# Designing a nanobody against VirB7

The target is the type IV secretion system putative lipoprotein VirB7 from Cellvibrionaceae.

Target sequence: MKKLFPIALAVALLAGCSKPSPLHQSMEDMGGAFNAMKDSDSIPAIKEQVALFKAGLNIAKDQPVRPEDQATFDEGIEELNILVVSIEAAVAANNLPVAKELMGKLGDARKKYHDKLGVKKK

Starting nanobody, numbered sequentially rather than by an antibody scheme: QVQLVESGGGLVQPGGSLRLSCVDSRSISSISAMNWYRQAPGKERELVAALLFGDITVYADSVKGRFTISRDNAKNTVYLQMRDLKPEDTAVYYCNLIVLGRSLEYPWGQGTQVTVSS

Here is the predicted structure of the unmutated complex.
């Protein structure tokens, strides 16, 4: 019994340690959704991708960050949220040119806050 | 809690004008996006106009050139100026704002009735 438990625990611990944090995973999910929607000319496809981006943003907003980064992180979350819902409104208006303009601003905001927080892109 | 109060609706003749107001009791409209929707009897609620990030505006095709969305930050008010009103514009009009910070909810107000009839 003792020998089986140590082996099983070691395997479980190694598997658990390889998982990305919820913040890291949410940032990857948002990045994927952003890239998919900025390359799309389909309003239905953009609608789907902005919803996925929004879901990731909702997870990210509740994740722990260093105390010195909290104010900048919250500012970034707030600006991204306004941009997401603006894209949703442009999609609801079936206005592809405005949706694309707002996606550009969303990309700019992501870069701005990655730079301010010292997060490496790519 | 966010409270939005729509006003300025009424009964007008075809070709008339109305200005709807949306007052934000929490004074957050200056840093948020604001939308106007309408719902006619038996129809789904539809977007009419939006004031988006960076003061970008969008309008439904049915109201382009006749309706103008604007805001007065000093009064925490967003306006929908409606001109050349038509019977098809008859609906309850709602404003909605994009709630900032960590809340992503969009509270609905009571709406204001616009009736365009002879």
């Amino acid at each position: 019994m003792k020998k089986l438990f140590p082996i099983a625990l070691a395997v479980a611990l190694l598997a658990g340690c390889s998982k990305p944090s919820p913040l890291h995973q949410s940032m990857e999910d948002m990045g994927g959704a952003f890239n998919a929607m900025k390359d799309s000319d389909s309003i239905p496809a953009i609608k789907e991708q902005v919803a996925l981006f929004k879901a990731g943003l909702n997870i990210a907003k509740d994740q722990p960050v260093r105390p010195e980064d909290q104010a900048t992180f919250d500012e970034g979350i707030e600006e991204l949220n306004i941009l997401v819902v603006s894209i949703e409104a442009a999609v609801a208006a079936n206005n592809l040119p405005v949706a694309k303009e707002l996606m550009g601003k969303l990309g700019d905001a992501r870069k701005k806050y990655h730079d301010k927080l010292g997060v490496k892109k790519k | 809690q966010v409270q939005l109060v729509e006003s300025g609706g009424g009964l007008v003749q075809p070709g008339g004008s109305l200005r709807l107001s949306c007052v934000d009791s929490r004074s957050i409209s200056s840093i948020s996006a604001m939308n106007w929707y309408r719902q006619a009897p038996g129809k789904e609620r539809e977007l009419v106009a939006a004031l988006l990030f960076g003061d970008i505006t969008v309008y439904a095709d049915s109201v382009k050139g006749r309706f103008t969305i604007s805001r007065d930050n000093a009064k925490n008010t967003v306006y929908l100026q409606m001109r050349d009103l038509k019977p098809e514009d008859t609906a309850v009009y709602y404003c909605n704002l994009i709630v900032l910070g960590r809340s992503l909810e969009y509270p609905w107000g009571q709406g204001t009735q616009v009736t365009v009839s002879s």

All structures and binding effects here are computed predictions, not measurements.

Alanine in place of Leu100 and phenylalanine in place of Leu104, both in the nanobody's CDR3 loop, are predicted to improve binding. Leu104 has no lasting contact, whereas Phe104 settles against the target's Leu57, Lys61, Ile77 and Asn81. Position 100 only brushes the target either way, and the backbone of the binder's Gly101 gains a hydrogen bond to target Glu78. The ring plausibly helps by covering nonpolar surface, though the two mutations are not tested separately. Both carry forward.

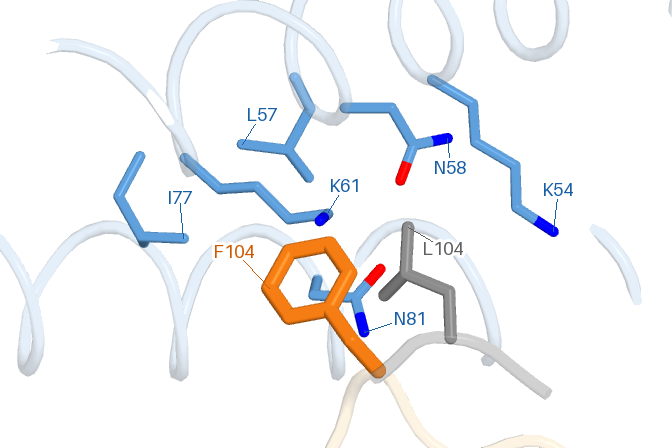
Phenylalanine (orange) replaces Leu104 (gray), with target residues including Leu57, Lys61, Ile77 and Asn81 in blue. These views use one predicted model apiece and draw its polar contacts as dashes; only those that persist from model to model count as bonds in the text.

The design with proline in place of Phe53 in CDR2, plus alanine for Gly101 and glycine for Ser103 in CDR3, is modelled as a weaker binder than the best design so far. Phe53 lies against the target's Glu79, Ile82, Leu83 and Lys105, and its backbone hydrogen-bonds to Ser86. Proline, with neither an aromatic ring nor a backbone NH, keeps only glancing contacts. Ser103's hydrogen bonds to target Glu78 and Asn81 also vanish, as does Gly101's backbone bond, so several losses could contribute.

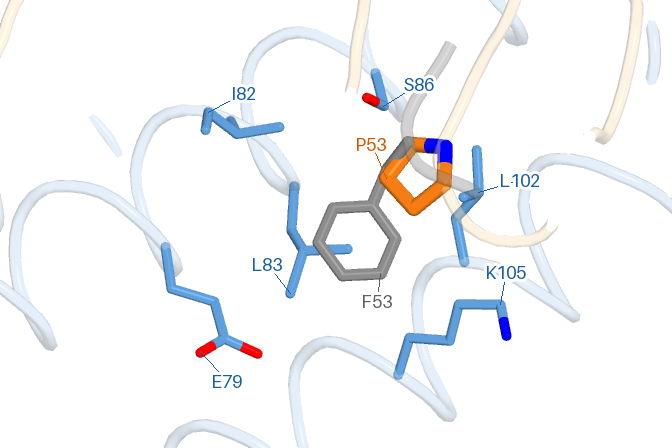
Proline in place of Phe53, with target Glu79, Ile82, Leu83, Ser86 and Lys105.

Given tryptophan in place of Phe53, glycine for Ala100 and arginine for Ser103, the nanobody is expected to bind about as well as the best design so far. Trp53 keeps most of the old packing, reaches target Leu102 and hydrogen-bonds to Glu79, while Arg103 loses serine's bonds. Gains and losses may cancel, and the mutations are set aside.

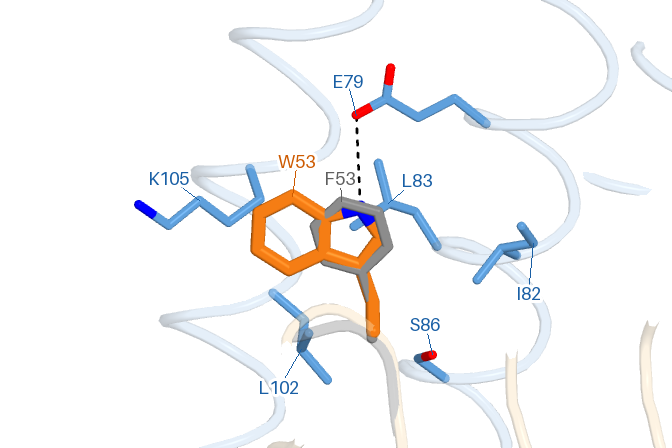
Tryptophan in place of Phe53, with target Glu79, Ile82, Leu83, Leu102 and Lys105.

Tyrosine in place of Ala100 and glutamine in place of Phe104 are predicted to weaken binding greatly. Tyr100 gains packing against the target's Glu78 and Ile82, but Gln104 holds none of the ring's contacts, and the binder's Ser103 loses hydrogen bonds. A flexible, polar amide is probably a poor cover for target Leu57 and Ile77, although the bulk at position 100 may also hurt.

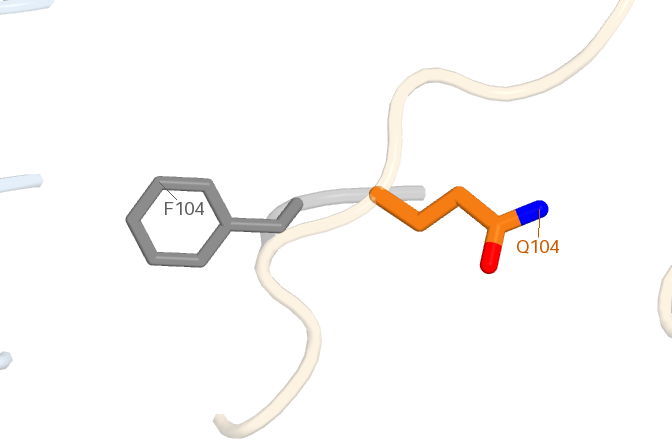
Glutamine in place of Phe104, with the old binder laid onto the new pose.

With tyrosine in place of Phe53 as its only mutation, the modelled nanobody seems no different as a binder. The ring keeps its contacts and adds a hydrogen bond to target Glu79, but over in CDR3, Ser103 loses its bonds to target Glu78 and Asn81, perhaps offsetting the gain. The best design so far keeps Phe53.

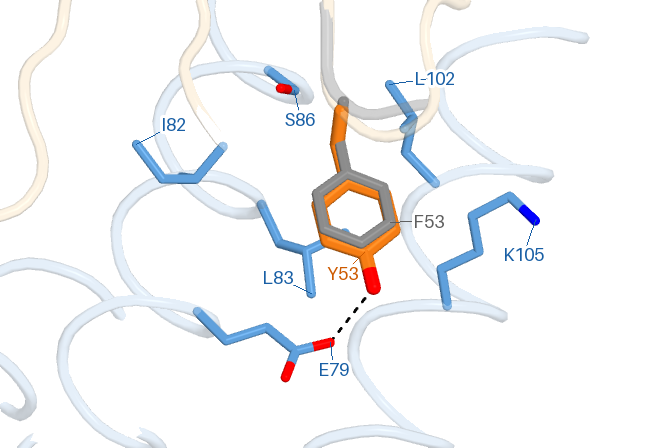
Tyrosine in place of Phe53, with target Glu79, Ile82, Leu83, Ser86 and Lys105.

Given valine in place of Ile56 in CDR2 and arginine in place of Phe104, binding is expected to fall far short of the best design so far. Ile56 had rested on the target's Val98, Glu101 and Leu102. The new design cannot be placed reliably on the target, so there are no contacts to read. Shrinking one hydrophobic side chain while putting a positive charge near target Lys61 may undermine both loops at once.

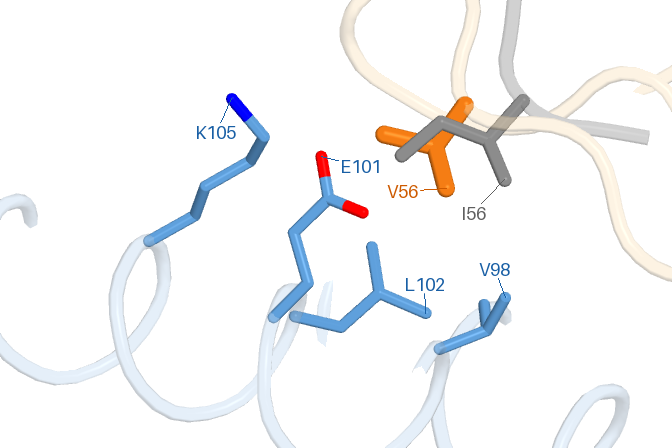
Valine in place of Ile56, with target Val98, Glu101, Leu102 and Lys105.

Alanine in place of Val99 in CDR3 is predicted to weaken binding. Neither side chain does more than graze the target, but the neighbours change: Ser103 loses its hydrogen bonds, while Ala100 meets target Glu78 and Arg102 forms a salt bridge with target Asp74. Valine may therefore matter indirectly, by supporting the loop's shape.

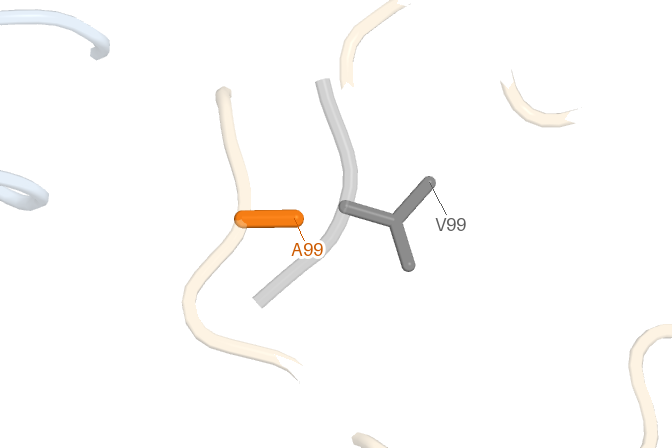
Alanine in place of the binder's Val99.

The design with tyrosine in place of Phe53, glycine for Asp55 and glutamine for Tyr106 is modelled as a stronger binder. Tyr53 again hydrogen-bonds to target Glu79, and this time Ser103 keeps its bonds and also packs against target Asn81. Position 55 in CDR2 makes no stable contact either way, and Gln106 in CDR3 largely gives up tyrosine's hold on target Asn81 and Val85. Since Tyr53 alone makes little difference, the gain presumably needs one or both of the other mutations, though the contacts do not show how. All three carry forward.

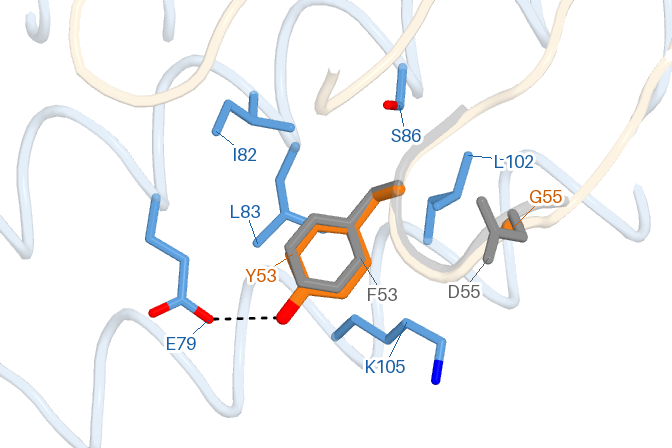
Tyrosine in place of Phe53 and glycine in place of Asp55, with target Glu79, Ile82, Leu83, Ser86 and Lys105.

Given valine in place of Ser32 in CDR1, methionine for Leu52 in CDR2 and tyrosine for Gly101, the nanobody is expected to bind less well than the best design so far. Val32 still meets target Ile82, Met52 adds target Leu102 to leucine's contacts, and Tyr101 engages target Glu78. However, Tyr53 loses its packing against target Glu79, and Ser103 loses part of its grip. The larger side chains may be displacing well-seated residues.

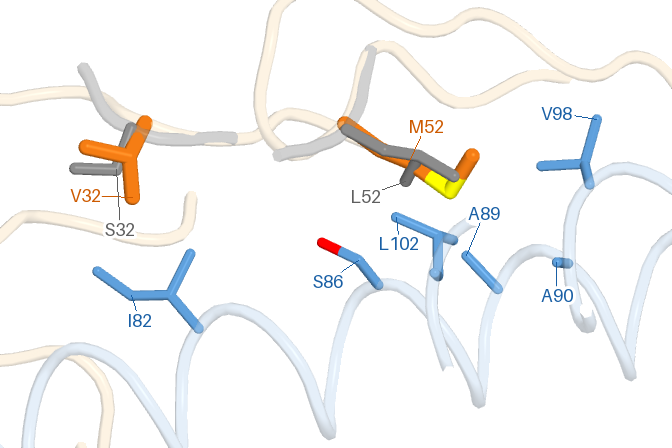
Methionine in place of Leu52 and valine in place of Ser32, with target Ile82, Ser86, Ala89 and Leu102.

Valine in place of Ala33 in CDR1 is predicted to improve binding. Alanine just reaches the target's Ser86, while valine lightly touches Ile82 and Val85 as well. Its extra methyl groups may fill a small gap beside this helix, although such faint contacts only partly explain the gain. Val33 carries forward.

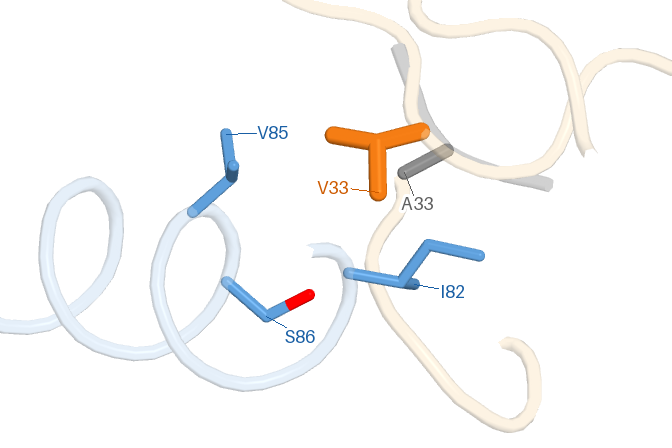
Valine in place of Ala33, with target Ile82, Val85 and Ser86.

With aspartate in place of Leu52, the modelled nanobody appears to be a much weaker binder. Leucine's packing against the target's Ser86 and Ala89 disappears, and neighbouring Tyr53 loses its hydrogen bonds to target Glu79 and Ser86. Taking a carboxylate out of water is costly, and this largely nonpolar patch probably offers little in return.

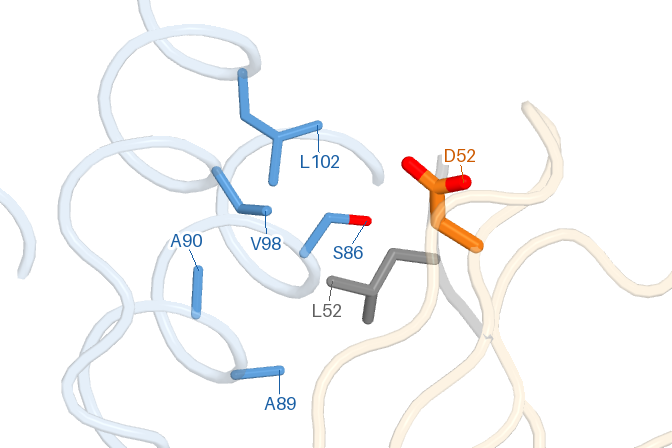
Aspartate in place of Leu52, with target Ser86, Ala89, Ala90, Val98 and Leu102.

Given tyrosine in place of Ile56 and histidine in place of Arg102, the nanobody is expected to roughly equal the best design so far in binding. Tyr56 covers the same target residues as isoleucine and adds a hydrogen bond to target Glu101, while binder position 102 stays peripheral. Packing elsewhere shifts both ways. Position 56 seems to have room for a ring, but neither mutation is kept.

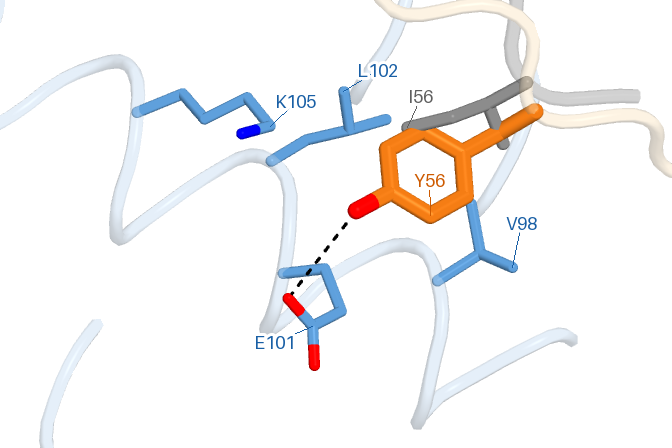
Tyrosine in place of Ile56, with target Val98, Glu101, Leu102 and Lys105.

Arginine in place of Gly101, histidine for Arg102 and glycine for Ser103 are together predicted to weaken binding. This stretch of CDR3 loses its hydrogen bonds to the target's Glu78 and Asn81, and Phe104 slips off target Lys61 and Ile77. Arginine forms no salt bridge with that glutamate, suggesting that loop geometry matters more here than opposite charge.

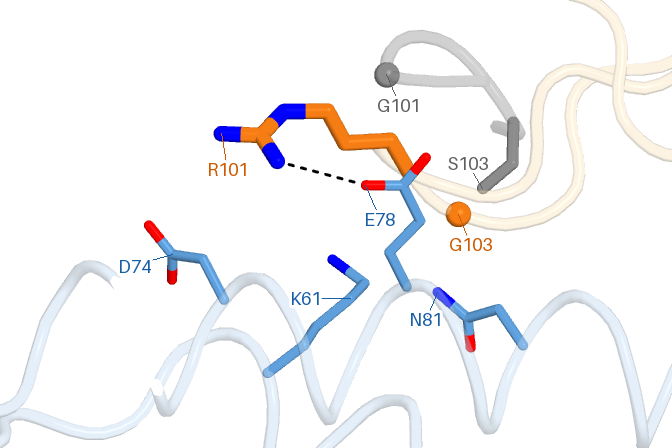
Glycine in place of Ser103 and arginine in place of Gly101, with target Lys61, Asp74, Glu78 and Asn81 and the old binder laid onto the new pose.

The design with tyrosine in place of Leu52 and tryptophan in place of Tyr59, both in CDR2, is modelled as a far weaker binder. Tyr52 actually gains contacts, including hydrogen bonds to the backbone of target Ala89 and Ala90. But Trp59 loses a faint touch on target Ala93, and the binder's Leu47 and Val58 come off target Ala92 and Ala93, respectively. Either larger ring could be prying this part of the interface apart.

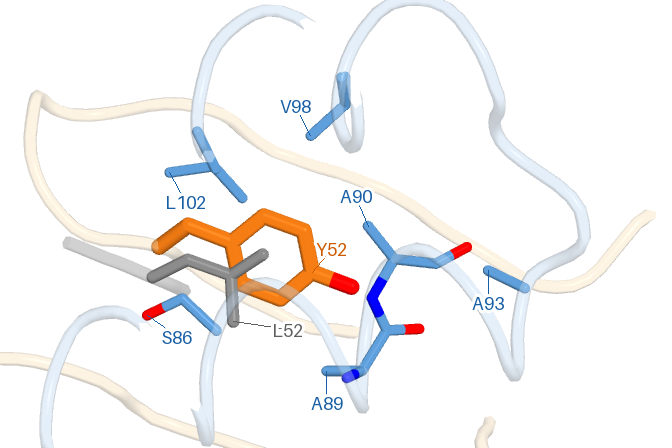
Tyrosine in place of Leu52, with target Ala89, Ala90, Ala93, Val98 and Leu102.

Given phenylalanine in place of Tyr59 and histidine in place of Ser103, binding is expected to fall short of the best design so far. Position 59 skims target Ala93 as before, but His103 makes none of serine's bonds to target Glu78 and Asn81, and Ile56 loses contact with target Glu101. The histidine is the likelier cause, though it is not tested alone.

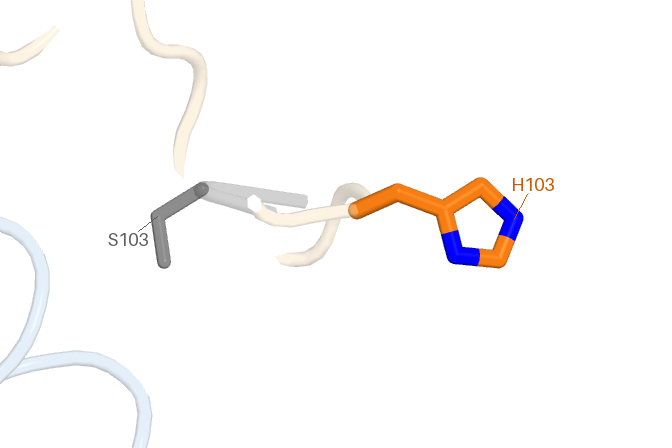
Histidine in place of Ser103, with the old binder laid onto the new pose.

Asparagine in place of Ser32, tyrosine for Gly101 and leucine for Gln106 are predicted to weaken binding sharply. Asn32 still rests on target Ile82, but Tyr101 and Leu106 have no lasting contact, and both positions 101 and 103 lose their hydrogen bonds to target Glu78. Glycine may permit a loop shape that seats Ser103, which also loses contacts in the earlier Tyr101 design, but neither design isolates the effect.

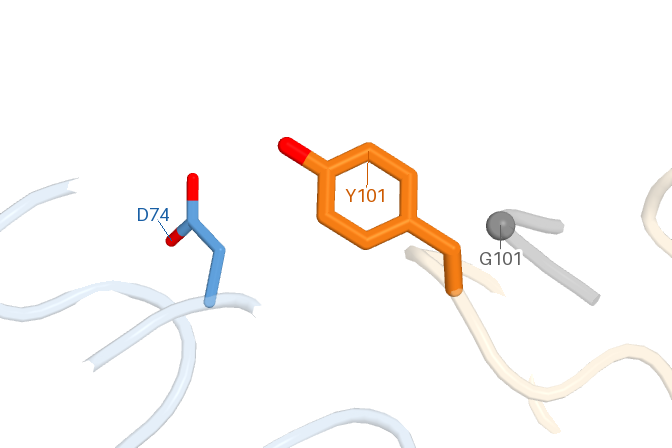
Tyrosine in place of Gly101, with target Asp74 and the old binder laid onto the new pose.

With threonine in place of Ile56, the modelled nanobody seems a weaker binder. Threonine keeps the target's Val98 but no longer reaches Glu101 or Leu102, and the binder's Leu52 and Tyr53 lose contacts too. Since tyrosine appears tolerated here, the position probably needs more nonpolar bulk than threonine provides.

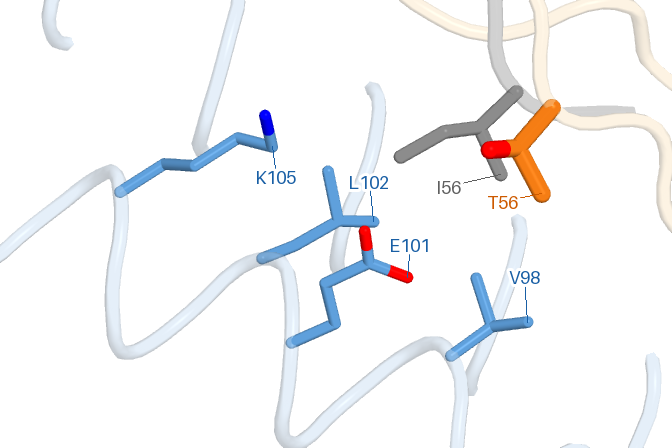
Threonine in place of Ile56, with target Val98, Glu101, Leu102 and Lys105.

Given glutamine in place of Ser103, the nanobody is expected to trail the best design so far in binding. Serine's hydrogen bonds give way to a passing touch on target Asn81, and Phe104 loses target Ile77. Glutamine can hydrogen-bond too, so this single mutation suggests that serine's short reach is what suits the site.

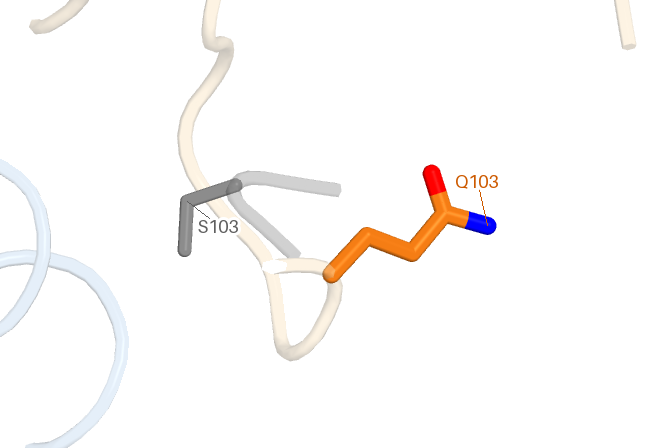
Glutamine in place of Ser103, with the old binder laid onto the new pose.

The best design overall differs from the start by Val33, Tyr53, Gly55, Ala100, Phe104 and Gln106. It is predicted to bind far better than the starting nanobody, and its interface is modelled with confidence.

Final sequence: QVQLVESGGGLVQPGGSLRLSCVDSRSISSISVMNWYRQAPGKERELVAALLYGGITVYADSVKGRFTISRDNAKNTVYLQMRDLKPEDTAVYYCNLIVAGRSFEQPWGQGTQVTVSS

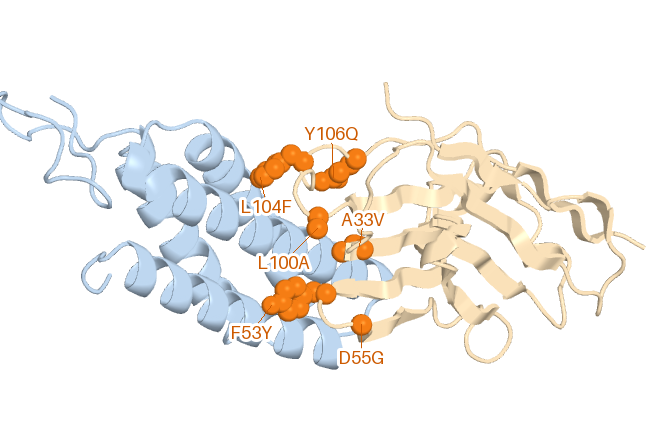
The final complex, with the target pale blue, the binder pale orange and the side chains that differ from the start as orange spheres.

Against this helical surface, the predictions favor two aromatic anchors. The binder's Phe104 covers target Leu57, Lys61, Ile77 and Asn81, while a ring at position 53, where phenylalanine and tyrosine perform alike, lies against target Glu79, Ile82, Leu83 and Lys105. Around that second ring, they favor leucine at binder position 52, valine over alanine at 33, and a sizeable, mostly nonpolar residue at 56. Framework Leu47 and CDR2 Val58, never mutated here, extend the packing around target Ala93.

The predictions also favor small residues in CDR3, with Gly101 and Ser103 hydrogen-bonding to target Glu78, Ser103 also holding Asn81, and the binder's Val99 left in place nearby. No design that replaces Ser103 comes out ahead, and only the one that also carries Trp53 and Gly100 breaks even. The results argue against aspartate at 52 and a smaller side chain at 56 and, less directly, against proline at 53, a bulky ring at 52, or a polar or charged residue at 104. New contacts alone are a poor guide, since several designs gain them while loosening existing ones and are predicted to bind less well.